Swapping side chains on a minibinder against a putative glutathione S-transferase

A tryptophan in a loop borders a site made largely of nonpolar helical side chains on the target, a putative glutathione S-transferase from Enterobacteriaceae. The binder is a 67-residue minibinder. All structures and changes in binding here are computed predictions, not measurements.

Target sequence: MKTLNPLCQIPTLALENDEIMTETAAIALMVLDRRPDLAPPVGRAERQLFQRLLVWLVANVYPTFTFADYPERWAPDAPEQLKKNVIEYRKSLYIWLNSQLTAEPYAFGEQLTLVDCYLCTMRTWGPGHEWFQDNATNISAIADAV

Starting binder, the first baseline: SEHLRPSVVRARRIDGDTYRATLRDGREVVFRFSDRQVENLSPDVLALGALRDEDGDVKAIVIPLRP

Modelled complex:
């Protein structure tokens, strides 16, 4: 009985679950198959921006958590320097992203999308709630609206 | 409707690295969580991502897949 395997194809996803980036992308694709209302309609300009932003978050922000959490894997001779630099890099990514967003109340207006859900999740991770309130006010407001 | 809305919920460990959260409408999500990685074990509500906060509590953003 496979009651602990909600997708019946979990072995494929489980083999890829060692990487936060891969799991995040797989979950996003599964959600969009079942909840197309969590994305702008196909064919709209907002849809292309949504897809680009979702991929941007997964490809750029999410890897910084692996590098910062396990810096000895990537820089065994200088793990503290790697961790410090990656945390500052992550902050710069969030500052840039914040400059691209307006909370209306969500990133793409009145329609809640999966991007808003990921921002809500990431807002709870480092650098943390107070940092977002002080330095990334649009992201903070979007996350509060979710 | 409100029962389809993504939400942030507190999850409780039930065995090993397996966690369960109950939504306001009584539905449950069950997932494995380790090192920010989430493996969903229940079919109708997915945990999109999860985090262990400074107090050790696990919180997850969850998305119902069915009306």
């Amino acid at each position: 009985m496979k009651t602990l395997n909600p997708l019946c194809q979990i072995p494929t996803l489980a083999l890829e679950n060692d990487e936060i980036m891969t799991e995040t992308a797989a979950i996003a694709l599964m959600v969009l198959d079942r909840r197309p209302d969590l994305a702008p309609p196909v064919g709209r300009a907002e849809r292309q921006l949504f897809q680009r932003l979702l991929v941007w978050l997964v490809a750029n922000v999410y890897p910084t958590f692996t590098f910062a959490d396990y810096p000895e894997r990537w820089a065994p001779d200088a793990p503290e320097q790697l961790k410090k630099n990656v945390i500052e890099y992550r902050k710069s990514l969030y500052i840039w992203l914040n400059s691209q967003l307006t909370a209306e109340p969500y990133a793409f207006g009145e329609q809640l999308t999966l991007v808003d859900c990921y921002l809500c999740t990431m807002r709870t991770w480092g650098p943390g709630h107070e940092w977002f309130q002080d330095n990334a006010t649009n992201i903070s407001a979007i996350a509060d609206a979710v | 409707s409100e029962h389809l809305r993504p939400s942030v919920v507190r999850a409780r460990r039930i065995d090993g690295d397996t966690y369960r959260a109950t939504l306001r409408d009584g539905r449950e999500v069950v997932f494995r969580f380790s090192d920010r990685q989430v493996e969903n074990l229940s079919p109708d509500v997915l945990a999109l991502g999860a985090l262990r906060d400074e107090d050790g509590d696990v919180k997850a953003i969850v998305i119902p897949l069915r009306p």

Swapped residues always belong to the binder, and the partners they touch belong to the target.

1. What happens on swapping isoleucine 63, which rests against Val31 and Leu38, to methionine? Result: The candidate is predicted to bind worse and has no reliable placement. A branched side chain may fit this patch better than a flexible one.

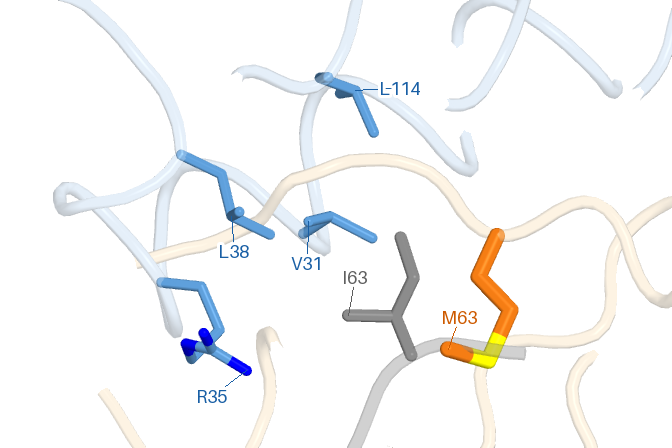
Isoleucine 63 to methionine, overlaid on the baseline pose near target Val31 and Leu38, with the old side chain gray, the new orange and target residues blue. Only one of the repeated predictions is pictured each time, with dashes for its possible hydrogen bonds; the description keeps to bonds found in a majority of the models.

2. Arg36 pairs with Asp69 and lies against Phe65 and Trp125, Asn40 grazes Ile27, and Leu51 meets Thr124 and Trp125. How do arginine 36 to leucine, asparagine 40 to proline and leucine 51 to phenylalanine fare? Result: Together they rank lower, with an uncertain pose. Losing the salt bridge is one possible cause.

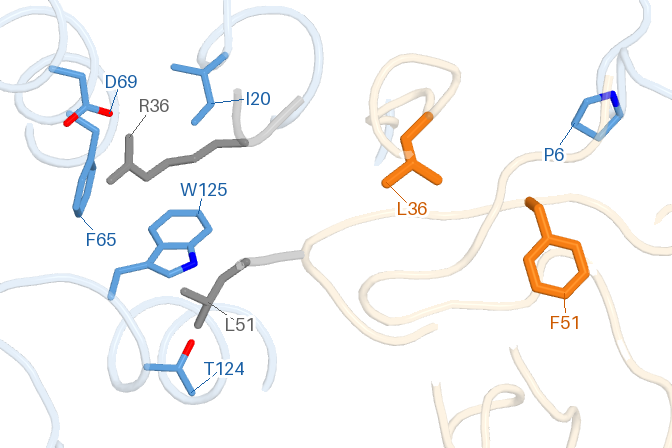
Arginine 36 to leucine and leucine 51 to phenylalanine, overlaid near target Asp69 and Trp125.

3. Leu65 leans on Arg34. What does leucine 65 to aspartate do? Result: It scores below the baseline, without a dependable pose. Although the charges are complementary, nonpolar contact with the arginine's stem may matter more.

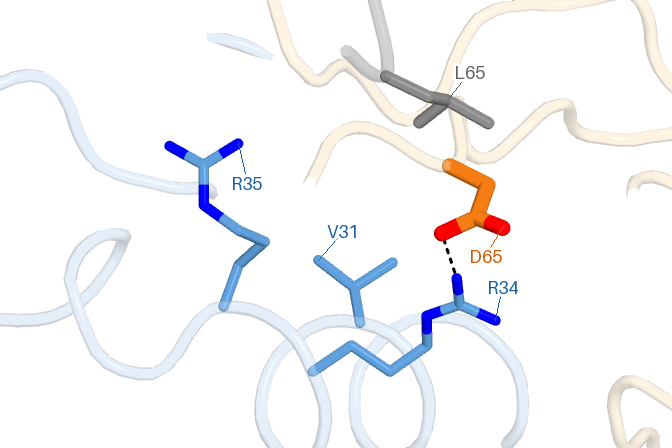
Leucine 65 to aspartate, near target Arg34 and Arg35.

4. Leu4 hydrogen-bonds through its backbone to Arg35, Ser42 has no lasting partner, and Leu48 sits against Leu114, Cys117 and Tyr118. What about leucine 4 to glutamate, serine 42 to valine and leucine 48 to phenylalanine? Result: The set is predicted to be deleterious, and its contacts are unresolved. The ring at 48 might crowd the target helix.

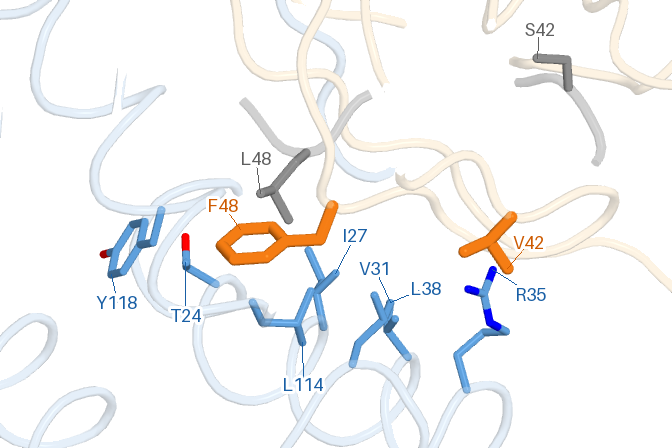
Leucine 48 to phenylalanine and serine 42 to valine, with target Leu114 and Tyr118.

5. Ala47 only brushes Ile27. How does alanine 47 to phenylalanine compare? Result: It is predicted to be neutral, so the baseline stays. The ring still only brushes Ile27, and a shifted pose trades contacts elsewhere, perhaps evenly.

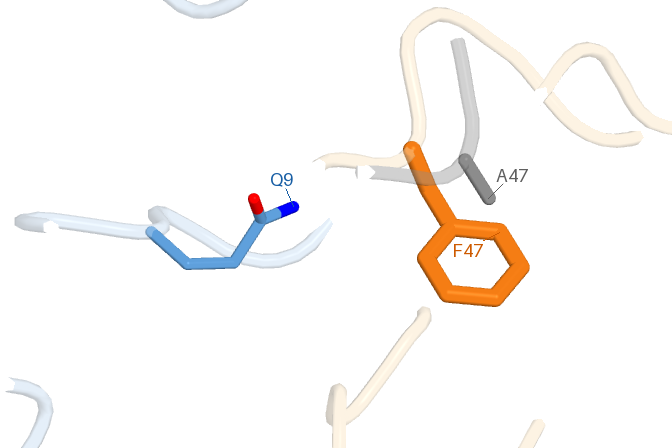
Alanine 47 to phenylalanine, with target Gln9.

6. Arg5, in a binder loop, hydrogen-bonds to Tyr106 and the backbone of Ala145. What follows from arginine 5 to glutamate? Result: This candidate ranks higher and becomes the baseline. The pose moves and Glu5 holds no steady partner, so the contacts do not explain the gain.

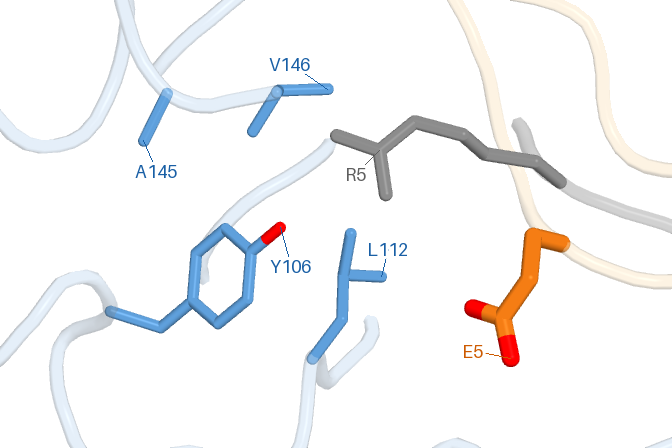
Arginine 5 to glutamate, near target Tyr106 and Ala145.

7. Leu46 now touches Pro11, Leu51 touches Thr124, and Leu65 touches Met30 and Arg34. Where do leucine 46 to isoleucine, leucine 51 to valine and leucine 65 to alanine lead? Result: The candidate scores far below the baseline and cannot be placed with confidence. Trimming or reshaping several nonpolar contacts at once probably loosens the fit.

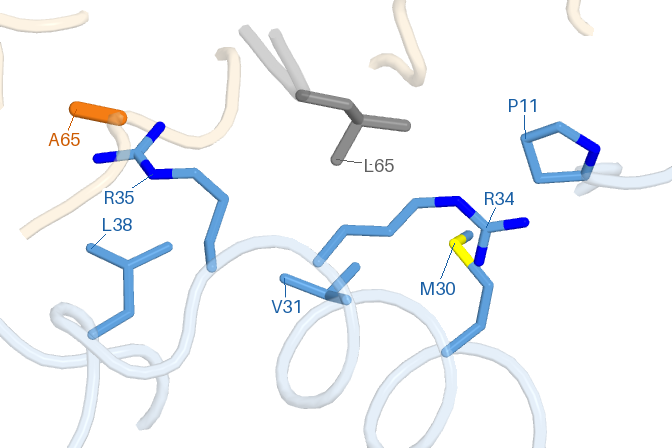
Leucine 65 to alanine, overlaid near target Met30 and Arg34.

8. Val8 skims Cys120 and Val146, Gln37 skims Asn17, and Leu51 rests on Thr124. What comes of valine 8 to tryptophan, glutamine 37 to glutamate and leucine 51 to serine? Result: The trio is predicted to bind better and is carried forward. In a shifted pose, Trp8 covers Cys120, Thr121 and Thr124, Glu37 meets Ala14 and Ile20, and Ser51 hydrogen-bonds to Thr124. Any of these could contribute.

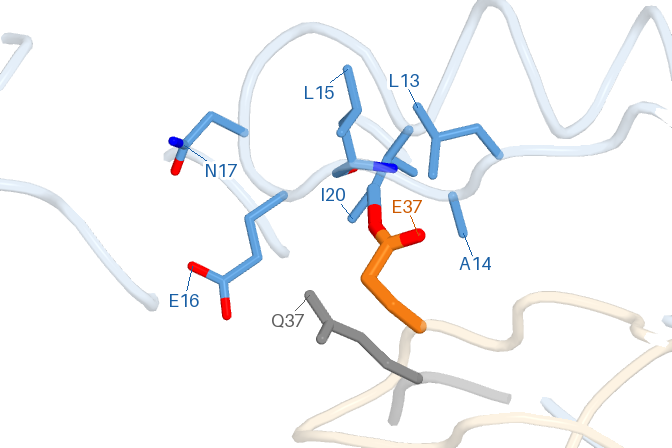
Glutamine 37 to glutamate, near target Ala14 and Ile20.

9. Glu5 is unengaged, Trp8 covers the Cys120 patch, and Glu37 meets Ala14 and Ile20. What about glutamate 5 to arginine, tryptophan 8 to valine and glutamate 37 to glutamine? Result: This outperforms the baseline in silico and replaces it. As the pose shifts, Arg5 regains its hydrogen bonds and touches Leu112, while Val8 and Gln37 largely disengage. Only Ser51 now differs from the start, so it accounts for the net gain, plausibly by bonding to Thr124.

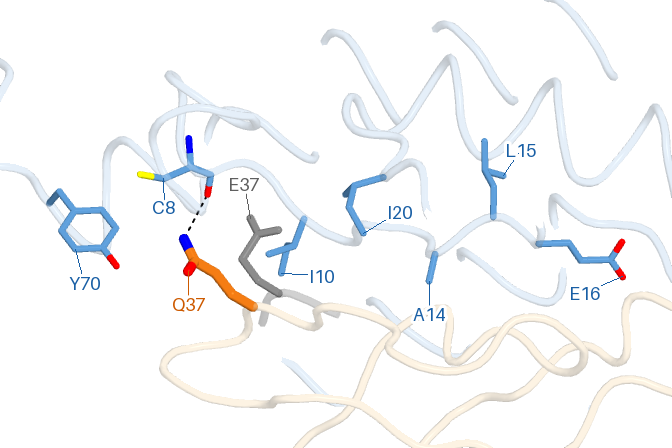
Glutamate 37 to glutamine, near target Ala14 and Ile20.

10. Val38 grazes Thr12, Leu41 has no regular partner, and Leu48 nestles against Cys117 and Tyr118. How do valine 38 to tryptophan, leucine 41 to methionine and leucine 48 to tyrosine do? Result: They rank far lower, in a different pose. Met41 reaches Met30, but Trp38 finds no steady contact and Tyr48 only skims Thr24, Ile27 and Thr121. The leucine's niche may be too tight for a ring.

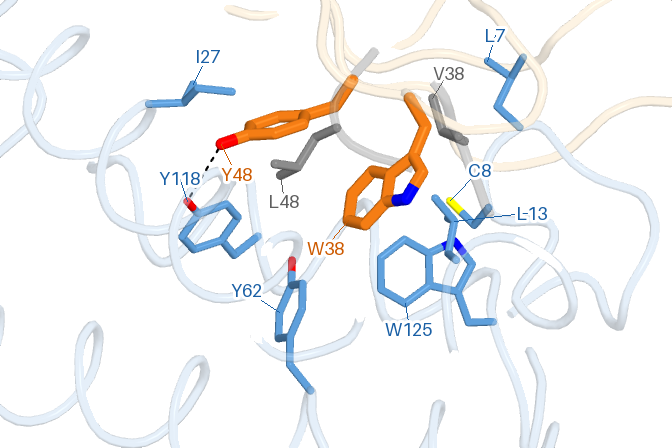
Leucine 48 to tyrosine and valine 38 to tryptophan, with target Leu13, Ile27 and Tyr118.

11. Arg36 engages Asp69, Phe65 and Trp125, Asn40 brushes Pro11 and Thr12, and Gly49 brushes Thr121. What is the effect of arginine 36 to valine, asparagine 40 to proline and glycine 49 to methionine? Result: Predicted binding is much worse, and no trustworthy pose emerges. The lost charge, a proline within a strand and bulk at 49 are all plausible causes.

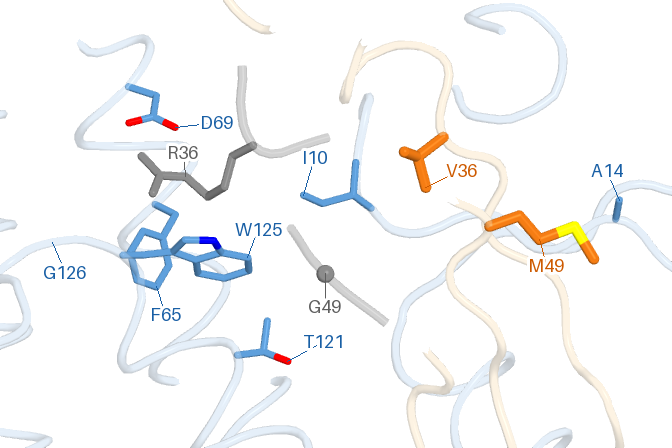
Arginine 36 to valine and glycine 49 to methionine, overlaid near target Asp69 and Thr121.

12. Val38 lightly touches Thr12, Asn40 grazes Pro11 and Thr12, and Leu65 lies along Arg34. What of valine 38 to isoleucine, asparagine 40 to leucine and leucine 65 to aspartate? Result: The candidate badly underperforms in silico. Ile38 loses contact, Leu40 skims Asn5, Leu7 and Cys8, and Asp65 forms a salt bridge with Arg34. That pair apparently cannot offset the other changes, which include a shift parting binder Arg36 from target Phe65.

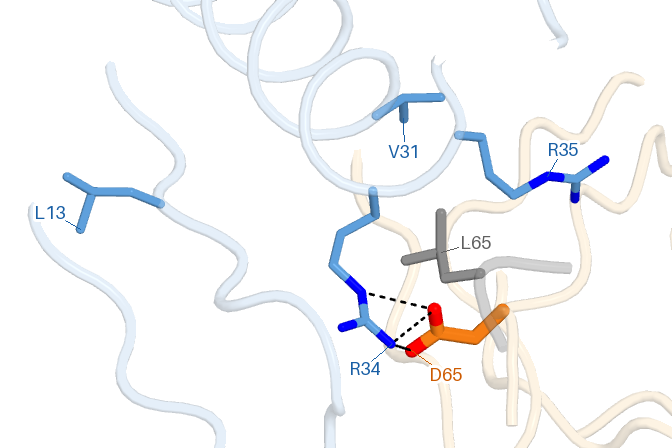
Leucine 65 to aspartate, with target Val31 and Arg34.

13. Arg5 contacts Tyr106, Leu112 and Ala145, Arg36 holds Asp69 and its aromatic neighbours, and Glu39 rests on Thr12. How do arginine 5 to lysine, arginine 36 to proline and glutamate 39 to aspartate compare? Result: They score far below the baseline. Lys5 and Pro36 keep no steady partners, and Asp39 scarcely reaches Thr12. Losing Arg36 is again a suspect, though it is not tested alone.

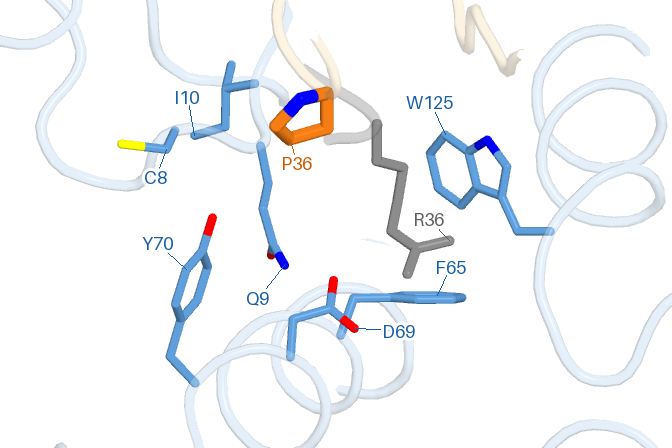
Arginine 36 to proline, near target Phe65, Asp69 and Trp125.

14. Gly49, in a binder strand, just reaches Thr121. What does glycine 49 to phenylalanine do? Result: The swap is predicted to be strongly deleterious, leaving no credible placement. The strand probably runs too close to the target to accept a large side chain here.

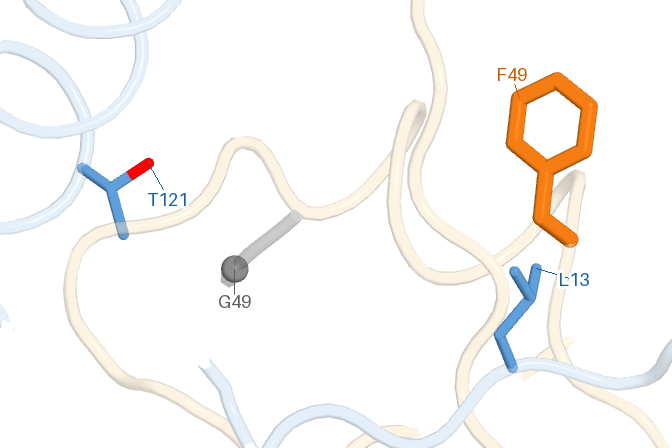
Glycine 49 to phenylalanine, overlaid near target Leu13 and Thr121.

15. Arg5 still contacts Tyr106, Leu112 and Ala145, Ser51 bonds to Thr124, and Ile61 sits on Cys120 and Thr121. What happens with arginine 5 to glutamine, serine 51 to tryptophan and isoleucine 61 to valine? Result: The combination is predicted to be beneficial and becomes the baseline. Gln5 lies against Leu112, Trp51 against Thr124 and Val61 against Cys117, while binder Val8 settles onto target Val146. Closer packing may outweigh the lost hydrogen bonds, but no single swap can be credited.

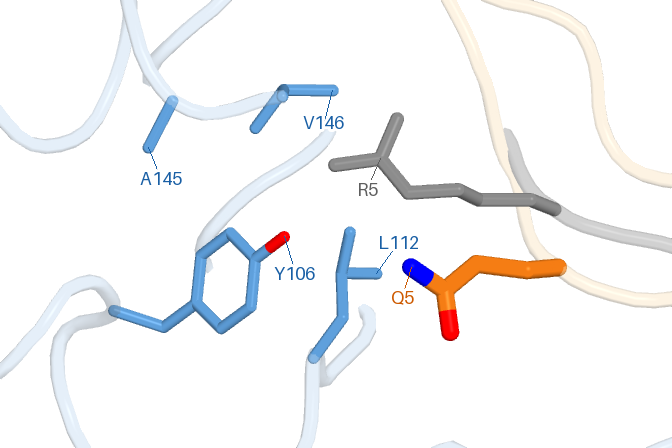
Arginine 5 to glutamine, near target Tyr106 and Leu112.

16. Asn40 skims Ile10 and Thr12, Trp51 covers Thr124, and Ile63 meets Val31. How about asparagine 40 to phenylalanine, tryptophan 51 to leucine and isoleucine 63 to serine? Result: This candidate ranks much lower, with its pose in doubt. A small polar residue at 63 may leave Val31 uncovered, though the other swaps could matter too.

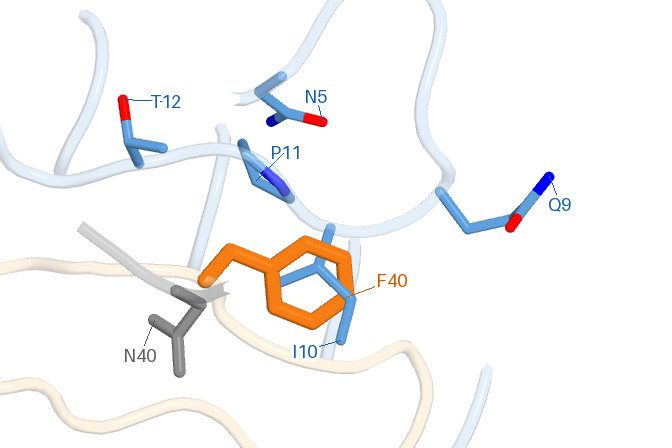
Asparagine 40 to phenylalanine, overlaid near target Ile10 and Thr12.

17. Val8 touches Val146, Asn40 brushes Ile10 and Thr12, and Trp51 rests on Thr124. What do valine 8 to arginine, asparagine 40 to proline and tryptophan 51 to phenylalanine bring? Result: The candidate is predicted to bind far worse. Phe51 keeps Thr124 and Pro40 disengages. Arg8 touches Cys120 and bonds to the backbones of Asp144 and Val146, but sits near Arg123. Charge repulsion or a proline-distorted strand could be responsible.

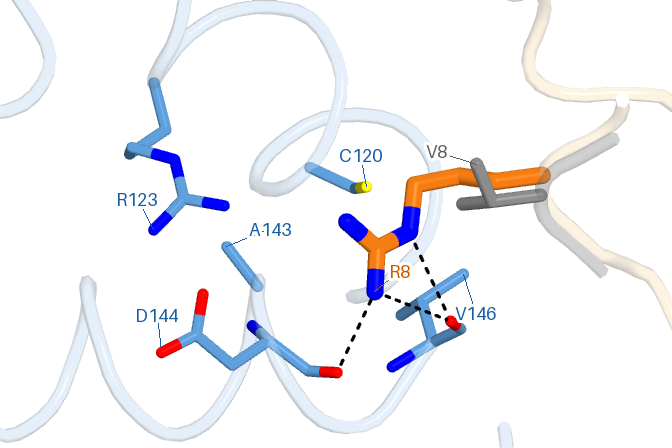
Valine 8 to arginine, near target Arg123, Asp144 and Val146.

The best design is candidate 15, which ranks far higher than the start. Its net swaps are arginine 5 to glutamine, leucine 51 to tryptophan and isoleucine 61 to valine.

Final sequence: SEHLQPSVVRARRIDGDTYRATLRDGREVVFRFSDRQVENLSPDVLALGAWRDEDGDVKAVVIPLRP

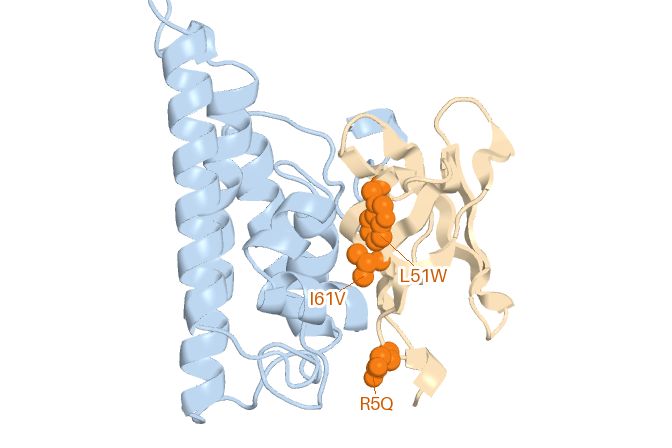
The final complex, with the target pale blue, the binder pale orange and side chains that differ from the start as orange spheres.

The predictions favor a nonpolar centre built from modest side chains: binder Pro6, Leu48 and Val61 around target Cys117, and binder Ile63 on target Val31. Beside it, they favor keeping binder Arg36, whose charge pairs with target Asp69 while its side chain lies against Trp125. Backbone hydrogen bonds from binder Leu4 and Pro64 to target Arg35, and from binder Val38 to target Leu13, round out the confidently modelled interface.

Binder position 51 can meet target Thr124 with a small hydrogen-bonding serine or, alongside other swaps, a broad tryptophan. Position 5 accepts polar residues of differing charge, depending on context. Single swaps argue against a large residue at 49, methionine at 63 and aspartate in place of leucine at 65. With less certainty, because they appear only in combinations, the predictions also disfavor rings at 48, proline or bulky nonpolar residues at 40, arginine at 8 and replacing Arg36.